The starting design is a nanobody modelled against a glycoside hydrolase from Flavobacteriaceae. Nothing here was measured: all structures and binding effects are computed predictions.

Target: MKRTLFCIFFSVLILSCSSSKKVVSSNKSITKADKIVANALRYKGVKYKFGGTTRRGMDCSGVIYVAFGQENFSLPRVSRDMAKKGTKISLKKAQKGDLLFFKTDKNSRRINHVGLIVSTKKGQIRFIHSTTSRGVIISSLSEKYWYKSYVKATKVL

Starting design: QVQLQESGGGLVQAGGSLRLSCAASGRTSSISATGWFRQAPGKEREFVAAVDWNDGSTYNADSVKGRFTISRDNAKNTVSLQMNSLKPEDTAVYYCAAMVTIDGPGPYDEYWGQGTQVTVSS

Predicted starting complex, target first:
């Protein structure tokens, strides 16, 4: 007579859930693409400024120009000239450090905007760019405005 | 669409002065900034100076600070670059550029002139 309450001590074996590592420690240093993307990400939130290349303001090609320049990689300063450099690639092959070019004026056929790919995780292409309304932000190529404006991607590294 | 036409380039001796002009035509009510870039032979195009059309503020590249002054004539949609104390390294093609506001989540368009040659002899 008497029910004994059995308390099961559940020992939680914390499985080391290593998140997928972007960095493989195989004597590879952090890549030039990793450094350039890190440089660009430091400008997140900087206001838009035409011709700007500093924390006082940056235009779309300005943020990318500076990010590459900090790694001694010289790109053209103007987005339509940047678009003529490197190798055109498909979006399936796009990687961190590749460039995206856009045509955002419906009345023009000219490239007028550029972004730097910062992530392709789970097939979502995310890019950093300077916008006139929100300054330096990260956007997704899956957003309707950006995928409709998309022209081409290039690999410059 | 916006059209930009530069004028005032030429040959000048070191220490001299030139005044560049950029006349804007077309849909000029959409312009929010105008500026100057330059490209020396074998070099990438670089920023020189700009004026904001909304608040009138100006800003210059460090390399031309104190020597170049940008100004805007609101009534004529004209932007000028006064270049004083010219040096041989100022030799370049000078391009006028305009930032044009367009509809959408913060994009812009840019328009460029054909360029005007400035040559500074020593």
């Amino acid at each position: 007579m008497k029910r004994t309450l059995f308390c099961i001590f559940f020992s939680v074996l914390i499985l080391s859930c290593s998140s997928s590592k972007k960095v493989v420690s195989s004597n590879k240093s952090i890549t030039k693409a990793d450094k350039i993307v890190a440089n660009a990400l430091r400008y997140k939130g900087v206001k838009y400024k035409f011709g700007g290349t500093t924390r006082r303001g940056m235009d779309c090609s300005g943020v990318i120009y500076v990010a590459f320049g900090q790694e001694n990689f010289s790109l053209p300063r103007v987005s339509r000239d940047m678009a003529k450099k490197g190798t055109k690639i498909s979006l399936k092959k796009a990687q961190k450090g590749d460039l995206l070019f856009f045509k955002t004026d419906k009345n023009s056929r000219r490239i007028n905007h550029v972004g730097l790919i910062v992530s392709t995780k789970k097939g979502q292409i995310r890019f950093i760019h300077s916008t006139t309304s929100r300054g330096v932000i990260i956007s997704s190529l899956s957003e309707k405005y950006w995928y409709k404006s998309y022209v081409k991607a290039t690999k410059v590294l | 669409q916006v059209q930009l036409q530069e004028s005032g380039g030429g040959l000048v001796q070191a220490g001299g002065s030139l005044r560049l002009s950029c006349a804007a035509s077309g849909r000029t009510s959409s312009i929010s900034a105008t500026g100057w870039f330059r490209q020396a032979p074998g070099k990438e195009r670089e920023f020189v100076a700009a004026v904001d059309w909304n608040d009138g503020s100006t800003y210059n590249a460090d390399s031309v600070k104190g020597r170049f002054t940008i100004s805007r004539d609101n009534a004529k949609n004209t932007v000028s670059l006064q270049m004083n104390s010219l040096k041989p390294e100022d030799t370049a093609v000078y391009y006028c550029a305009a930032m044009v506001t367009i509809d959408g989540p913060g994009p812009y368009d840019e328009y460029w002139g054909q360029g005007t040659q400035v040559t500074v002899s020593s």

Numbering is sequential along each chain, without an antibody scheme. Binder A33, F37, A97 and M99 gather around target F50, while the binder's CDR3 loop reaches target T104, D105, T132 and Y145. This is the first working design; every mutation is in the binder.

## Mutant 1

Problem: What does Y59→D + G106→K + E110→S do? Y59 touches target K49 and hydrogen-bonds to F50's backbone, G106 bonds to target T132, and E110 makes little contact.

Solution: Predicted affinity decreases sharply. No reliable pose emerges, so the cause stays open.

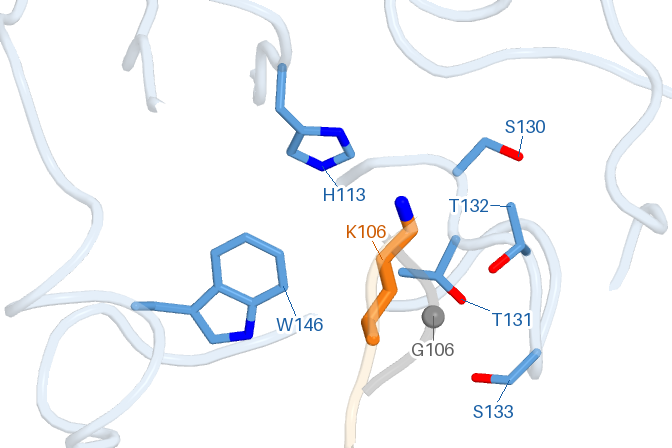
G106→K near target H113, T132 and W146, with old side chains gray, new ones orange and target residues blue. Only one of the repeated predictions is pictured each time, with dashes for its possible hydrogen bonds; the description keeps to bonds found in a majority of the models.

## Mutant 2

Problem: How does P105→W fare, replacing a CDR3 proline that rests on target Y145?

Solution: The modelled interaction gets weaker. The pose is uncertain, but proline's rigid ring may help shape the loop.

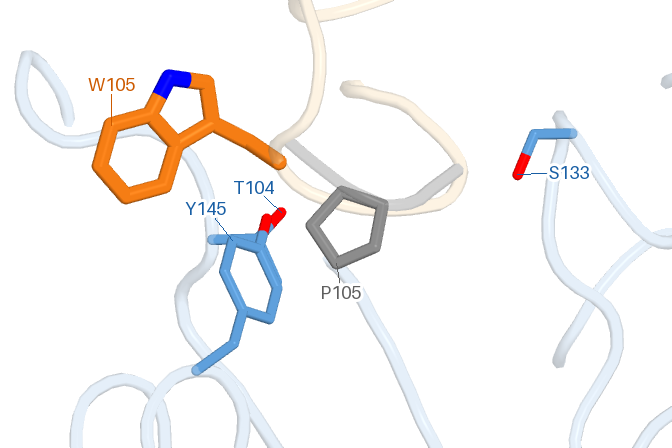
P105→W overlaid on the earlier pose, near target T104, S133 and Y145.

## Mutant 3

Problem: What follows from P105→R + D109→Y + Y111→R? The original residues lie by target Y145, D105 and R110, respectively.

Solution: Predicted affinity is essentially unchanged, and the working design stays. Y109 meets target D105, but neither arginine finds a firm partner. Relieved charge repulsion may offset lost packing.

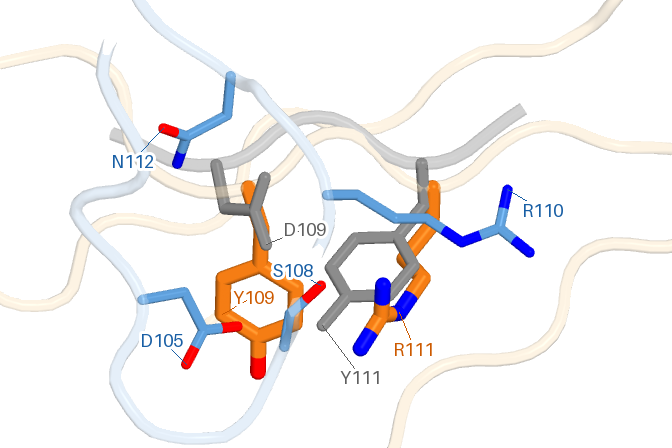
D109→Y + Y111→R near target D105 and R110.

## Mutant 4

Problem: Y59, in CDR2, contacts target K49 and F50, and D109 lies near target D105. What about Y59→E + D109→F?

Solution: This is expected to be a much weaker binder, with no dependable pose. Like mutant 1, it puts an acid at 59, a possible but unisolated cause.

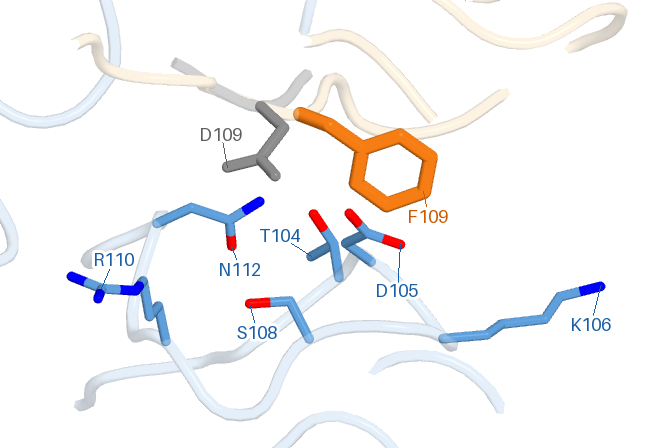
D109→F near target D105, K106 and R110.

## Mutant 5

Problem: How does G35→T + I102→P + Y108→R fare? G35 grazes target F50, I102 touches target T104 and D105, and Y108 contacts target Y48, C60, N112 and T132.

Solution: The modelled interaction gets far weaker. No trustworthy pose explains why, though losing the well-connected Y108 ring could contribute.

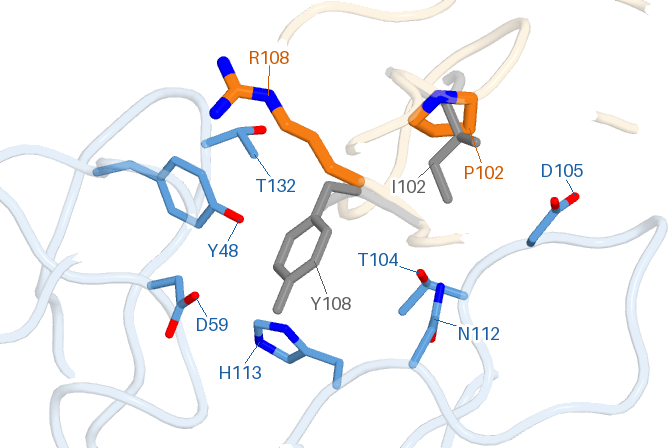
Y108→R + I102→P overlaid on the earlier pose, near target Y48, T104 and N112.

## Mutant 6

Problem: G35, in CDR1, brushes target F50, and G106 hydrogen-bonds to target T132. What does G35→E + G106→S do?

Solution: Predicted affinity decreases greatly. The binder cannot be placed confidently; glutamate may be unwelcome beside the target's nonpolar F50.

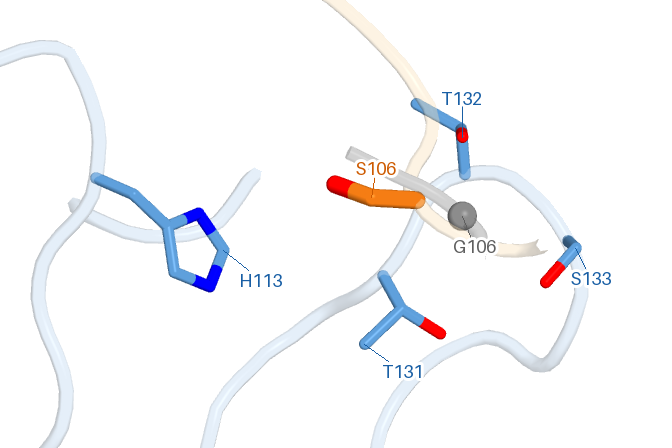
G106→S overlaid on the earlier pose, near target H113 and T132.

## Mutant 7

Problem: What comes of M99→F + D109→N? M99 lies against target Y48 and F50, and D109 near target D105.

Solution: A much weaker binder is expected. The pose is unresolved, but a rigid ring at 99 might crowd the target's two aromatics.

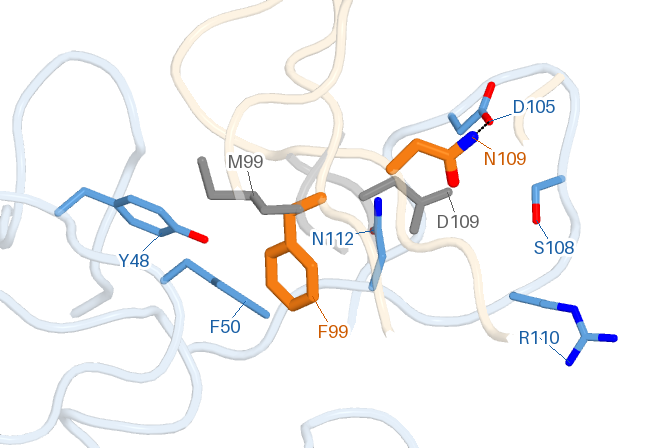
D109→N + M99→F near target Y48, F50 and D105.

## Mutant 8

Problem: I102, in CDR3, rests against target T104 and D105. What does I102→Y do?

Solution: Predicted affinity increases sharply, and this becomes the working design. Y102 lies against target K106 and hydrogen-bonds to N107, suggesting that a ring with a polar tip suits this loop. The pose shifts, and binder E44 gains a salt bridge to target K85.

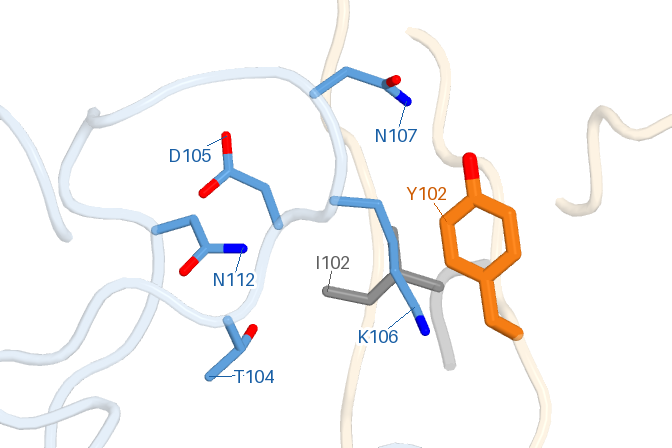
I102→Y near target T104, D105, K106 and N107.

## Mutant 9

Problem: P107 now touches target K106, and Y111 skims target N107. How does P107→E + Y111→N fare?

Solution: The modelled interaction gets much weaker. E107 touches target C60 but approaches target D59, which probably repels it. The pose moves, breaking binder E44's salt bridge.

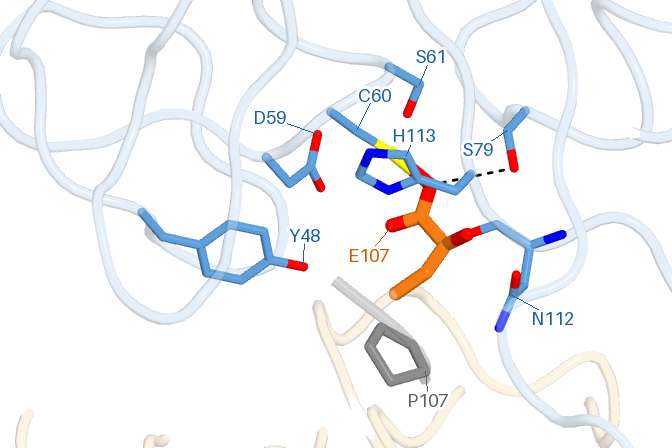
P107→E near target D59 and C60, with the old binder overlaid on the new pose.

## Mutant 10

Problem: What about Y102→W + P105→V + P107→Y? Y102 contacts target K106 and N107, P105 target S133 and Y145, and P107 target K106.

Solution: This mutant is expected to be a far weaker binder. Y107 reaches target T104 and Y145, but V105 makes scant contact. Binder positions 102 and 109 lose their hydrogen bonds to target N107, which added bulk apparently cannot replace.

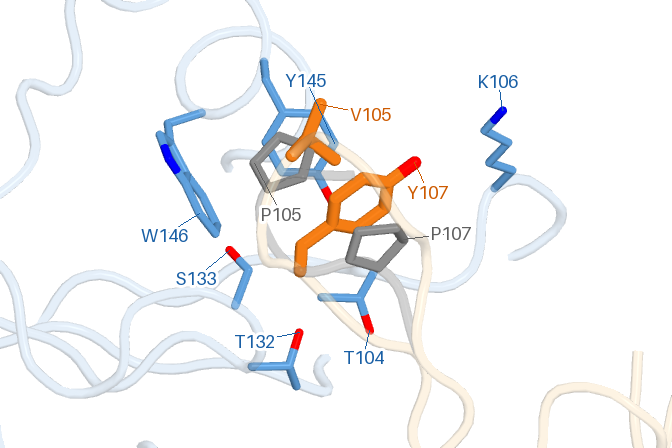
P107→Y + P105→V near target T104, S133 and Y145.

## Mutant 11

Problem: D55 forms a salt bridge with target K49, and G104's backbone bonds to target S133. What does D55→Y + G104→K do?

Solution: Predicted affinity decreases steeply. Y55 has no stable partner, and K104 only grazes target Y145. Losing either polar link could be responsible.

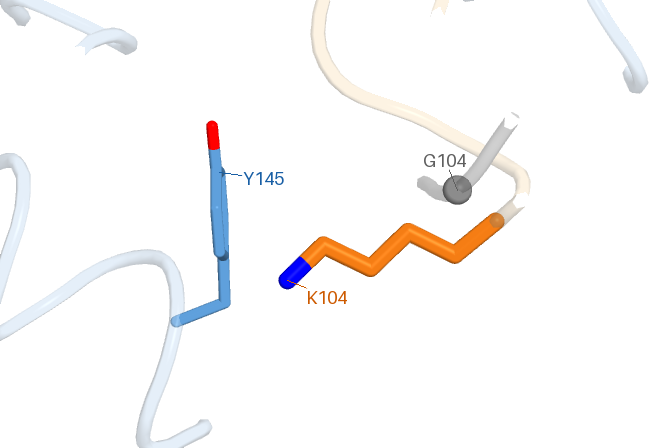
G104→K near target Y145.

## Mutant 12

Problem: What happens with P105→K, where proline touches target Y145 and bonds through its backbone to target S133?

Solution: The modelled interaction gets far weaker. Lysine merely skims the surface, and binder Y102 loses target K106 and N107. Proline plausibly holds this CDR3 arrangement together.

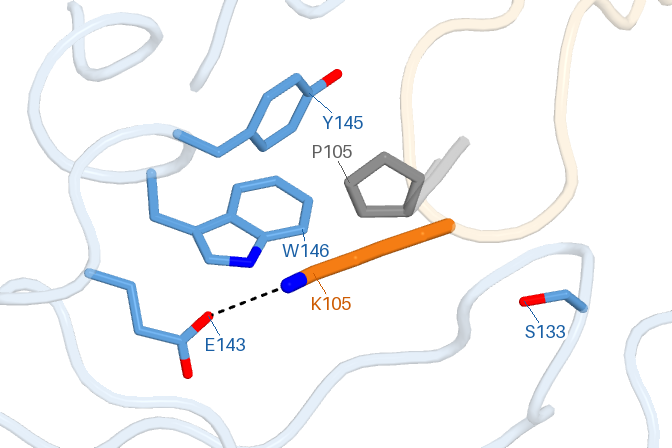
P105→K near target S133, Y145 and W146.

## Mutant 13

Problem: How does M99→Q + P107→G + D109→S fare? M99 touches target Y48 and F50, P107 touches target K106, and D109 bonds to target K106 and N107 near D105.

Solution: A stronger binder is expected, and all three mutations join the working design. Hydrogen bonds link Q99 to target Y48, G107's backbone to target Y145, and S109 to target D105 and N107. Trading repulsion for polar pairing may help, though no single mutation can be credited.

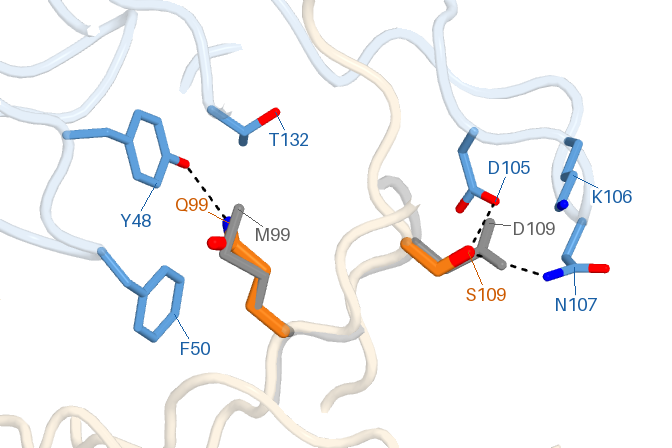
D109→S + M99→Q near target Y48, F50, D105 and N107.

## Mutant 14

Problem: Y59 contacts target K49 and F50, and G106's backbone now bonds to target T104. What does Y59→V + G106→A do?

Solution: Predicted affinity increases, and both mutations are kept. V59 still touches target K49, while A106 adds packing against target T104 and W146 and a backbone bond to Y145. Alanine may fill a small gap; binder R45 also gains a salt bridge to target D81.

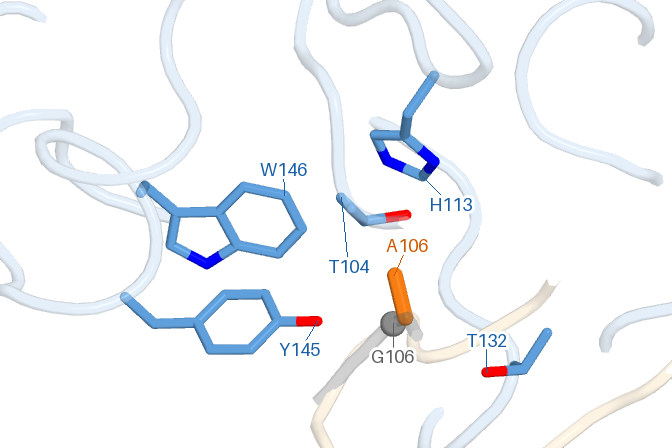
G106→A near target T104, Y145 and W146.

## Mutant 15

Problem: What follows from Q99→L + A106→L + G107→Y? Q99 hydrogen-bonds to target Y48, A106 to target T104 and Y145, and G107 to target Y145.

Solution: The modelled interaction gets weaker. All three replacements touch the target, but those hydrogen bonds vanish, and binder Y102 loses target K106. Larger side chains may hold the loop's backbone away.

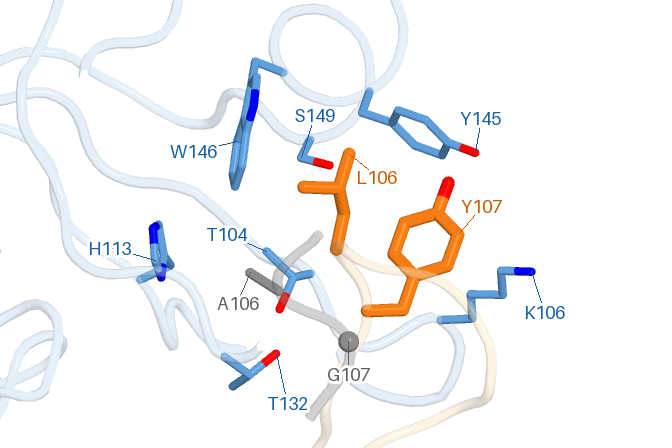
A106→L + G107→Y near target T104, K106, Y145 and W146.

## Mutant 16

Problem: D52 pairs with target K49, while P105 bonds to target T132 and S133 and touches Y145. What about D52→W + P105→Y?

Solution: Predicted affinity decreases. Y105 keeps the backbone bonds and adds contacts with target R134, E143 and W146. W52 lies against target K49 and F50, but losing the salt bridge may outweigh these gains.

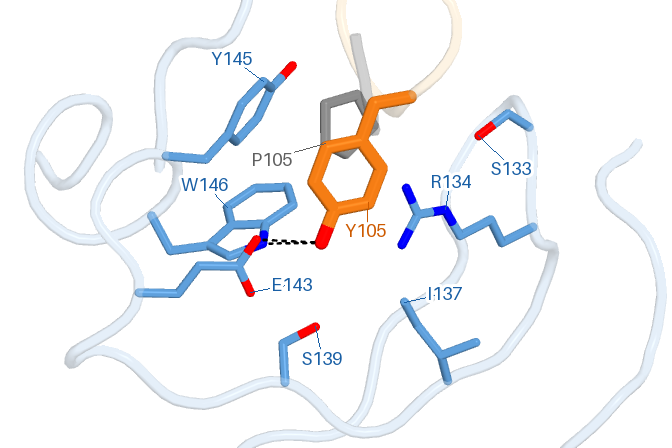
P105→Y near target R134, E143, Y145 and W146.

## What the predictions favor

The best design overall is mutant 14, carrying Y59→V + M99→Q + I102→Y + G106→A + P107→G + D109→S. It is expected to be a much stronger binder than the start, and its interface is modelled with confidence.

Final design: QVQLQESGGGLVQAGGSLRLSCAASGRTSSISATGWFRQAPGKEREFVAAVDWNDGSTVNADSVKGRFTISRDNAKNTVSLQMNSLKPEDTAVYYCAAQVTYDGPAGYSEYWGQGTQVTVSS

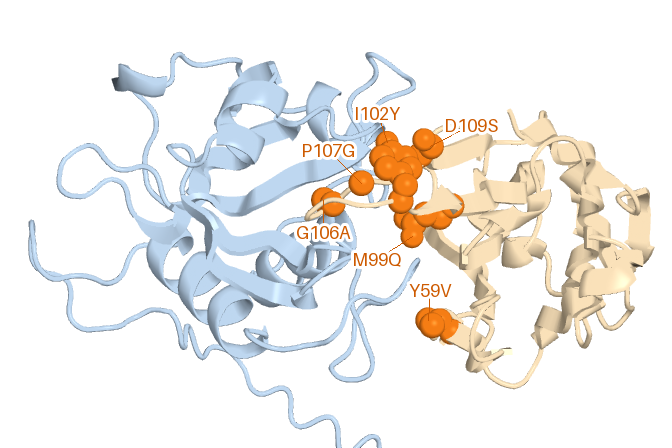
The final complex, with the target pale blue, the binder pale orange and mutated side chains as orange spheres.

The predictions favor nonpolar packing from binder A33, F37, A50 and W112 over the target's F50 and V78, with opposite charges nearby: binder E44, R45 and D52 face target K85, D81 and K49. In CDR3, they favor tyrosine at 102, the only gain traced to one mutation, along with retained P105 and Y108. Small residues at 106 and 107, neutral polar ones at 99 and 109, and valine at CDR2 position 59 are supported only in combination.

The predictions argue against lysine at 105 and, less certainly because mutations came together, against acids at 35, 59 or 107, bulk at 104 through 107, and removing the acids beside target K49. Overall, this target appears to prefer a compact loop whose backbone lies close enough to hydrogen-bond.